# Reshaping a nanobody against pantoate–beta-alanine ligase

Our target was pantoate–beta-alanine ligase (AMP-forming) from Gammaproteobacteria, the enzyme that makes pantothenate. The site was a stretch of beta strands with an adjoining loop.

The target sequence, possibly a single domain: MNNRTAEQRKIAPGLYKVLSSIADKLQAGERDLDEIIAIAGQELNEKGFRADDIQIRDADTLLEVSENSKRAVILVAAWLGDARLIDNKMVELA

The starting nanobody: EVQLVESGGGVVQPGGSLRLSCAASGFSLSGFLLYWYRQAAGIERELIASINSYGGADYVDSVKGRFTISRDNSENTMYLQMNSLRAEDTGLYYCTALDARSIGSLSSEPYPYWGQGTLVTVSS

Structure prediction before any mutation:
């Protein structure tokens, strides 16, 4: 049954864990966004997702992060079977 | 043609509750990432809550536990339930939507829509 919500919830925590890993790196002061995104894509694939897109944006404008950005939002799109899942997480930048 | 319209703002005492609505017209909210922002006088607009395309919500610490974001795709509307309101919650509240299908192209992605906002005043 393609709409097994309880089973999807068990795998959806894996998506949130990758979001949290990105947030932790940003909070620790890492700023090589391309590298952070590449590692996160590999983590998604290892957790059984097909990574679609990962972006880190300025949380207040939803545009590219700049040197003046105070907060970021992490955006992740990934496939789990036929379902395209999208999630996000806010993070304070130091 | 395409609009997001906020409503439900008003004056309320500390500890009170309000429910804000964000109604979309000209497009379906289904499949969008949806956000609430607020702007207090003299402060830059800040993101306070988000809800993803399958109902997962996230909040800034200052509102977590007090505010609940939700969506009703059949009514083409997003909501913000605000409980235990405080004076620092006073401000202009905006909703916005980002097309989840176009996340993959930052430089070519259209800017999010912004409405006029709805004013929330928490005062005794």
């Amino acid at each position: 049954m393609n709409n097994r919500t309880a089973e999807q919830r068990k795998i959806a925590p894996g998506l949130y864990k990758v979001l949290s890993s990105i947030a932790d790196k940003l909070q620790a002061g890492e700023r090589d966004l391309d590298e952070i995104i590449a590692i996160a894509g590999q983590e998604l694939n290892e957790k059984g997702f097909r990574a679609d897109d990962i972006q880190i944006r300025d949380a207040d404008t939803l545009l590219e992060v700049s040197e003046n950005s105070k907060r970021a939002v992490i955006l992740v799109a990934a496939w789990l079977g036929d379902a395209r899942l999208i999630d996000n997480k806010m993070v304070e930048l130091a | 043609e395409v609009q997001l319209v906020e409503s439900g703002g008003g004056v309320v005492q500390p500890g009170g509750s309000l429910r804000l609505s964000c109604a979309a017209s000209g497009f379906s909210l289904s499949g969008f990432l949806l956000y609430w922002y607020r702007q207090a006088a003299g402060i830059e607009r800040e993101l306070i809550a988000s809800i993803n395309s399958y109902g997962g919500a996230d909040y800034v610490d200052s509102v977590k536990g007090r505010f609940t974001i939700s969506r009703d795709n059949s009514e083409n509307t997003m909501y913000l339930q605000m409980n235990s309101l405080r004076a620092e919650d006073t401000g202009l509240y905006y909703c916005t939507a980002l097309d989840a299908r176009s996340i993959g192209s930052l430089s070519s992605e259209p800017y999010p829509y912004w409405g006029q906002g709805t004013l929330v005043t928490v005062s005794s």

Residues were numbered sequentially along each chain, not by an antibody scheme. At the start, the binder's CDR2 lay along target residues L85 to M90, its framework met the target loop at A59 and D60, and its CDR3 reached target D53, Q55, R57 and R84.

Each variant was built on the best design so far, the baseline, and compared with it. All structures and outcomes came from computation, with nothing measured by experiment.

## G104S

We began in CDR3, where G104 grazed target D53. With serine there, the nanobody was expected to bind about as well as before. The backbone of S104 hydrogen-bonded to target Q55, apparently to little benefit, and the baseline stayed.

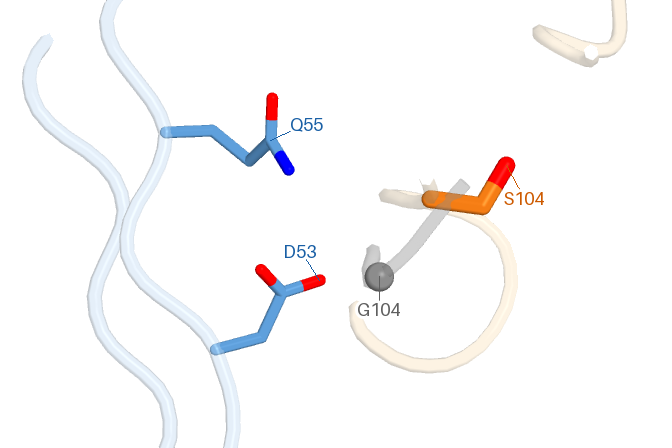
G104S beside target D53 and Q55, with the old side chain gray, the new one orange and target residues blue. Dashes in these pictures mark polar contacts in a single prediction; some don't hold up in repeat predictions, and the text doesn't count them.

## Y59Q, S105Y and E109D

Y59 in CDR2 lightly touched target M90, while S105 and E109 in CDR3 brushed target D53 and R57, respectively. Replacing all three was expected to give a weaker binder. The variant could not be placed reliably, so the cause remained open.

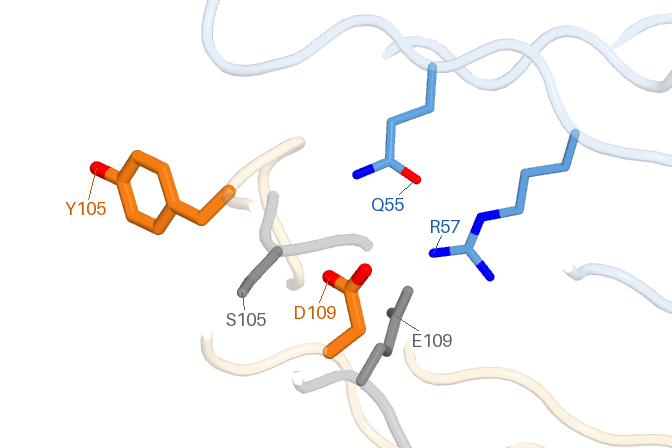
E109D and S105Y near target Q55 and R57, with the variant laid onto the baseline pose.

## L98I

L98 in CDR3, in marginal contact with target L75, became its isomer isoleucine. Predicted binding was essentially unchanged. I98 rested against target L62, suggesting that either shape suited this hydrophobic patch, and leucine was retained.

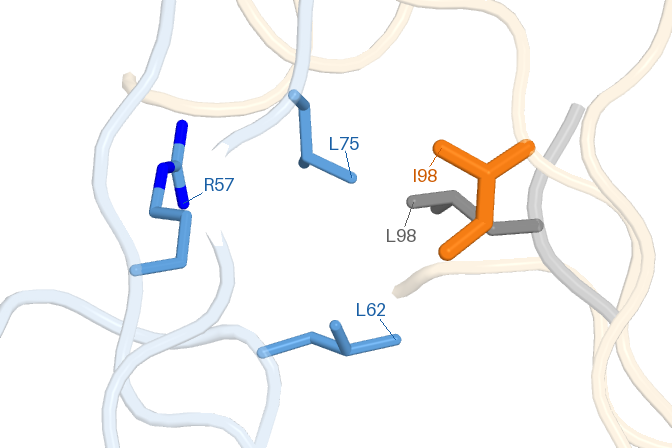
L98I among target R57, L62 and L75.

## E109W

Tryptophan replaced CDR3's E109, which only skimmed target R57. This variant was expected to be neither stronger nor weaker. The ring packed against target L62 and V73, but the added contact brought no evident gain and was not kept.

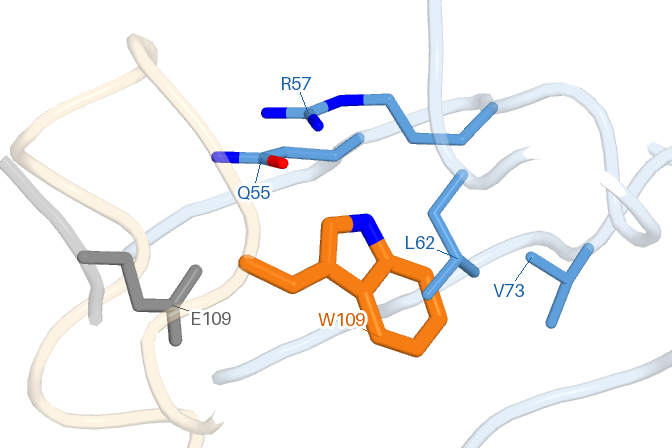
E109W near target R57, L62 and V73, with the old binder laid onto the new pose.

## S53R, R101Y and G104Y

S53 in CDR2 had faint contact with target I86, as did CDR3's R101 with target R84 and G104 with target D53. The prediction was a weaker binder. No dependable pose emerged, so crowding from enlarging two small residues was only a possibility.

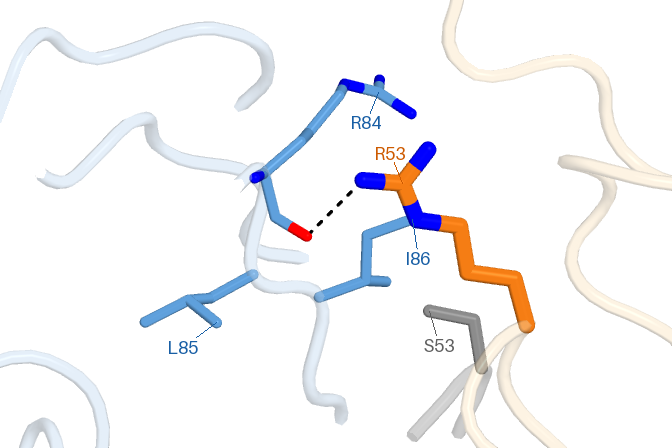
S53R beside target R84, L85 and I86.

## Y35N, Y54L and L106T

Here each CDR changed. Binder Y35 packed against target L62, binder Y54 lay on target L85 and hydrogen-bonded to D87, and binder L106 rested on target Q55 and R57. This combination was expected to bind more weakly. Its pose was uncertain; the smaller side chains may have given up useful packing, though none could be blamed individually.

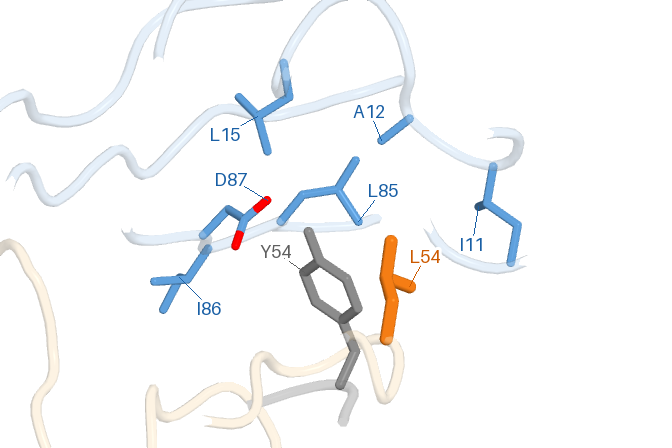
Y54L with nearby target residues including L85, I86 and D87.

## Y54H, S105G and P112M

This variant altered CDR2's Y54, the partner of target L85 and D87, along with CDR3's S105 and P112, which grazed target D53 and L62. Expected binding stayed level, and the baseline stood.

M112 packed against target L62, but H54 merely brushed target I86, G105 had no lasting contact, and binder A100 lost its backbone hydrogen bond to target R84. Gains and losses may have cancelled.

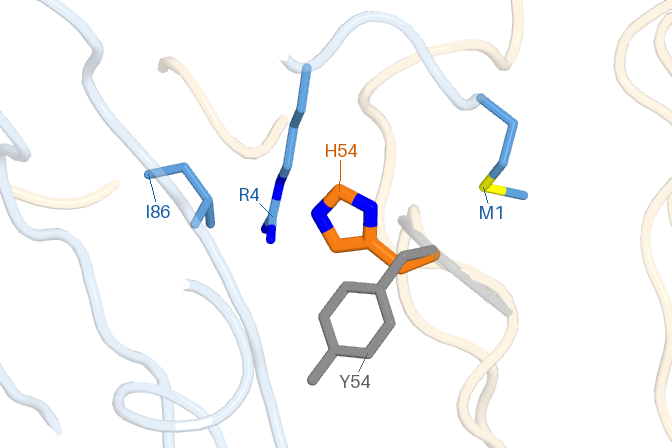
Y54H near target M1, R4 and I86, with the old binder laid onto the new pose.

## I103L

In CDR3, I103 leaned on target D53 and made a backbone hydrogen bond to target Q55. Leucine was expected to make a comparable binder and was not adopted. It packed against target L75, its backbone bonded to target R57, and binder Y35 gained a hydrogen bond to target N88. This looked like an even trade.

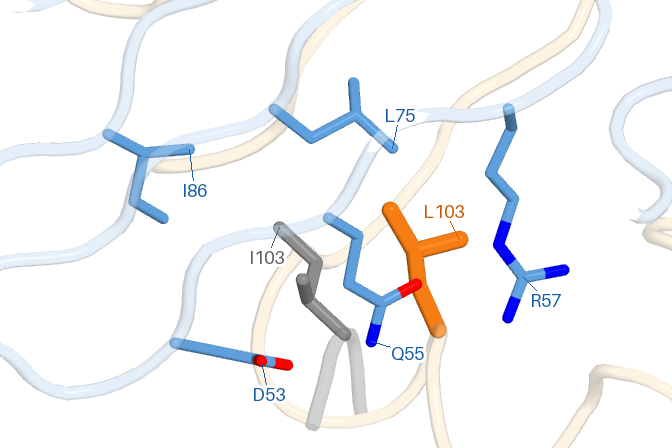
I103L among target D53, Q55, R57 and L75.

## E109Q

Glutamine removed the charge from CDR3's E109, at the fringe of target R57. No real change in affinity was predicted. Q109 only skirted target Q55 and R57, suggesting that the charge had contributed little.

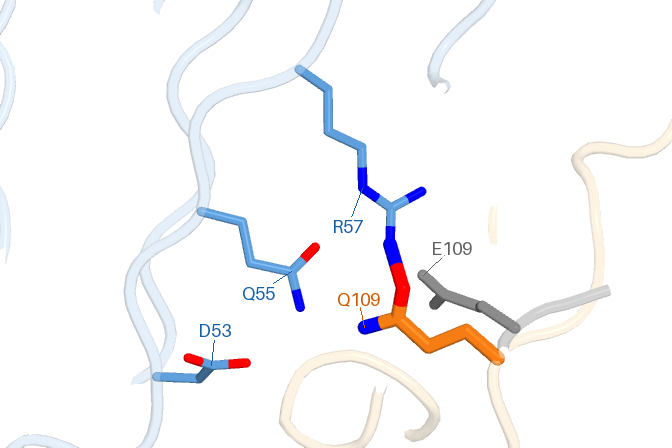
E109Q near target D53, Q55 and R57.

## Y54I and G104L

Aliphatic side chains replaced CDR2's Y54, which engaged target L85 and D87, and CDR3's G104, which grazed target D53. A weaker binder was expected. Isoleucine lacks tyrosine's hydroxyl and leucine needs more room than glycine, but without a trustworthy pose neither explanation could be checked.

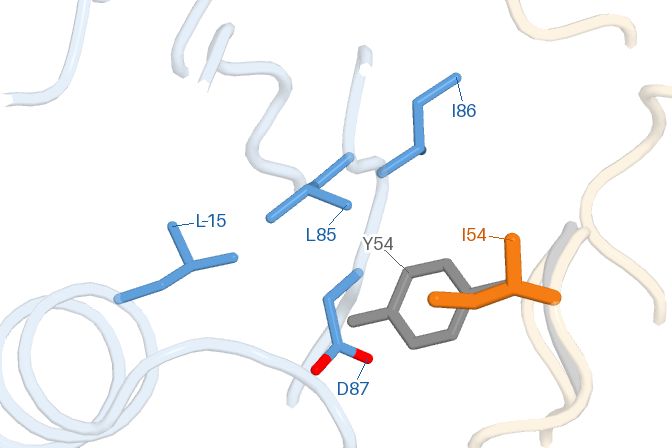
Y54I beside target L15, L85, I86 and D87.

## E109D, P110L and P112V

These substitutions clustered late in CDR3. Binder E109 and P112 scarcely reached target R57 and L62, and P110 had no stable contact. The variant was expected to be a far stronger binder, and it became the baseline.

L110 now packed against target R57 and L75, and V112 against target L62, while D109 made no persistent contact. Binder I103 gained packing on target L75 and a backbone hydrogen bond to R84, and framework E46 formed a salt bridge with target R71.

Proline restricts the backbone, so removing two may have let the loop settle while supplying hydrophobic side chains for the target's leucines and the aliphatic stem of its R57. No single substitution could take the credit.

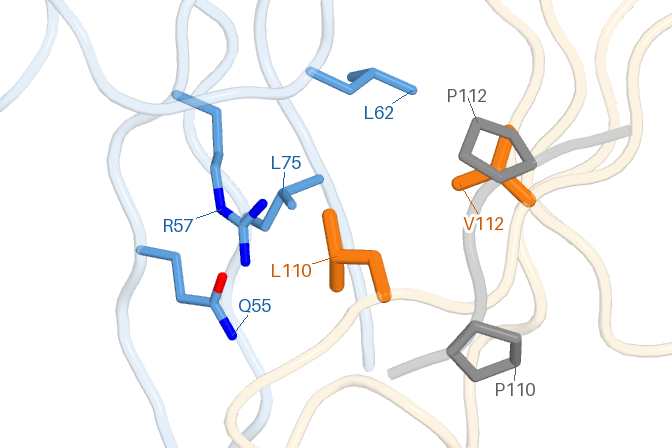
P110L and P112V near target R57, L62 and L75, with the old binder laid onto the new pose.

## G104T

In the new baseline, CDR3's G104 made a backbone hydrogen bond to target D53. Threonine was expected to strengthen binding and was carried forward.

That bond persisted, while binder I103 gained packing on target A77 and binder S105 a hydrogen bond to the backbone of target D52. Since the gains were next door, the beta-branched residue probably helped by steadying the loop.

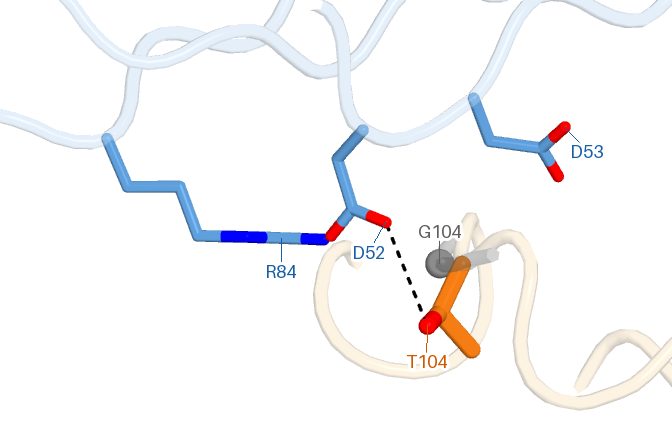
G104T beside target D52, D53 and R84.

## D109E

CDR3's D109, which had no regular target partner, went back to glutamate. The two designs were expected to bind similarly, so aspartate stayed. E109 found no partner either, implying that the earlier large gain came from one or both proline replacements.

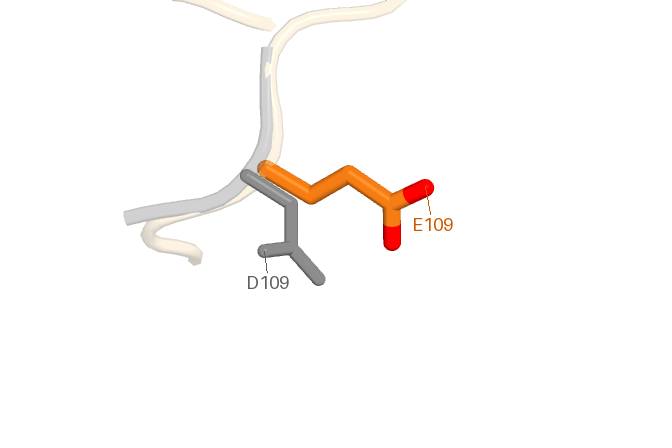
D109E, with no target residue close enough to be drawn.

## D58E, I103L and S105G

CDR2's D58 packed against target M90 and bonded to its backbone. In CDR3, I103 contacted target L75, A77 and R84, and S105 hydrogen-bonded to target D52. Changing all three left predicted affinity about where it was, and none was kept.

E58 added a salt bridge to target K89 and L103 added packing on target D53 and Q55. However, G105 held target D52 through backbone alone, and binder E46 lost its bridge to target R71, plausibly offsetting those additions.

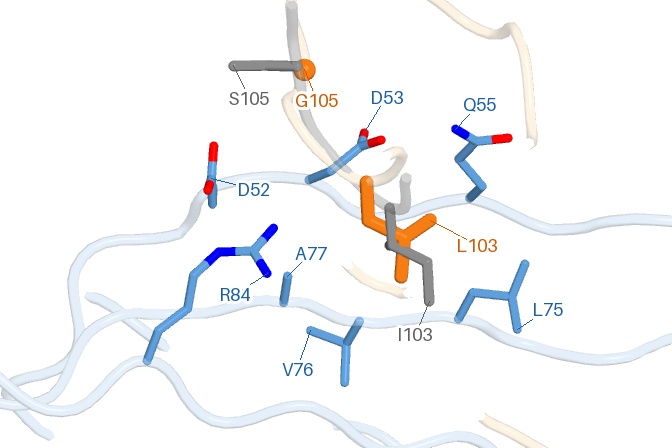
I103L and S105G among target D52, D53, Q55, L75, A77 and R84.

## L98F and L110T

Both CDR3 leucines rested on target L75, and L110 also lay against target R57. Their replacement was expected to yield a far weaker binder. No reliable pose was found. A bulky ring at 98 and a short polar residue at 110 may each have suited this hydrophobic patch poorly.

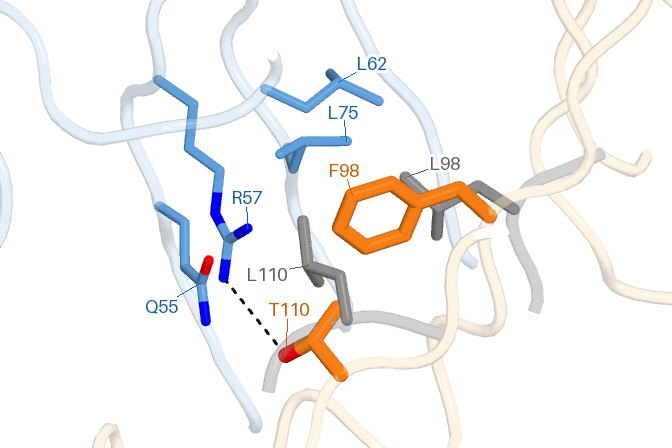
L98F and L110T near target Q55, R57, L62 and L75.

## S53L and L106E

Neither S53 in CDR2 nor L106 in CDR3 consistently touched the target in this baseline. The variant was expected to be a stronger binder, and both substitutions were carried forward.

L53 packed against target I86, and binder N52 gained packing on target D87. E106 had no steady contact, making the hydrophobic pairing at 53 the likelier explanation, although the two were not tested separately.

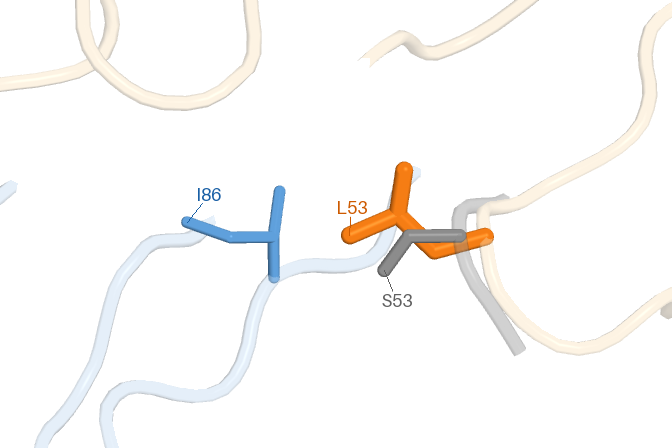
S53L beside target I86.

## N52S, Y54F and S105G

In CDR2, N52 packed against and hydrogen-bonded to target D87, while Y54 by now only brushed target R84 to I86. CDR3's S105 bonded to target D52. Weaker binding was predicted for this trio.

S52 lost the hydrogen bond, F54 made only glancing contacts, and G105 kept just backbone bonds. Binder L33 also left target I86, and binder D61 approached the like-charged target E92. Because S105G had appeared in neutral variants, suspicion fell more on CDR2, where serine may have been too short to hold target D87.

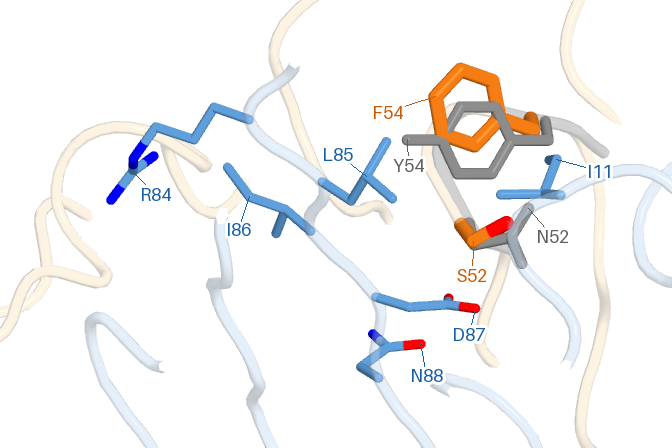
N52S and Y54F near the target stretch from R84 to N88.

## L33F, Y59R and A100L

CDR1's L33 packed against target I86 and N88, and CDR2's Y59 grazed target M90. CDR3's A100 sat on target I86, its backbone bonded to target R84. This variant was expected to be a much weaker binder.

F33 touched more of the target and R59 remained peripheral, but L100 lost the backbone bond and binder I103 lost target A77. Larger residues around target I86 may have displaced CDR3, outweighing additions such as a salt bridge from binder D58 to target K89.

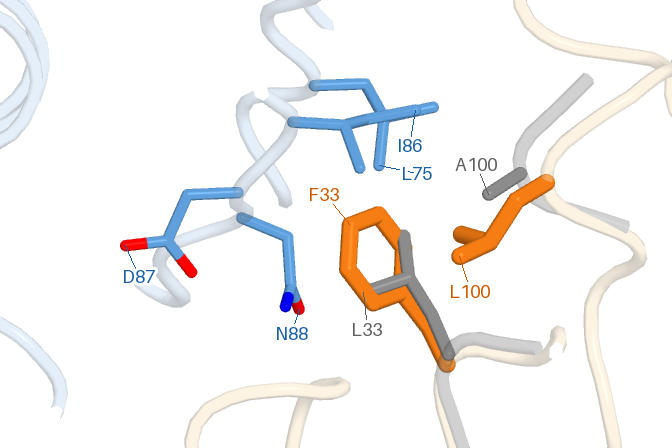
L33F and A100L among target L75, I86, D87 and N88.

## S53L, G104T, L106E, E109D, P110L and P112V together

The best design carried these six substitutions and was expected to be a far stronger binder than the start, with a confidently modelled interface.

Its sequence: EVQLVESGGGVVQPGGSLRLSCAASGFSLSGFLLYWYRQAAGIERELIASINLYGGADYVDSVKGRFTISRDNSENTMYLQMNSLRAEDTGLYYCTALDARSITSESSDLYVYWGQGTLVTVSS

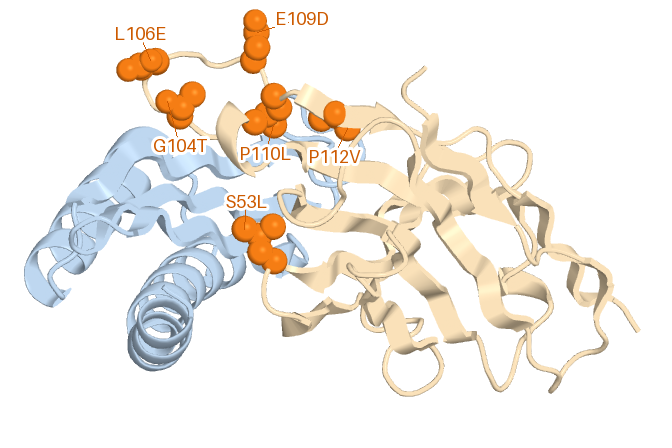
The final complex, with the target pale blue, the binder pale orange and side chains that differ from the start as orange spheres.

So what did this target want? The predictions favored aliphatic side chains on its hydrophobic patches: binder L98, I103 and L110 around target L75, binder V112 on target L62, and binder L33, L53 and a small A100 around target I86.

Polar contacts framed that packing. Binder T104 and S105 held target D53 and D52, while binder N52, Y35 and D58 hydrogen-bonded to target D87, N88 and M90. Framework Y37 and L47 gripped the target loop, and E46 paired with target R71.

Binder position 109 tolerated varied side chains. The predictions disfavored keeping both prolines at 110 and 112, and went against combinations that enlarged 33 and 100, paired an aromatic 98 with a polar 110, shortened 52, or made 54 aliphatic. Those warnings all came from grouped substitutions. Overall, the models favored moderate hydrophobic bulk that left CDR3's backbone hydrogen bonds in place.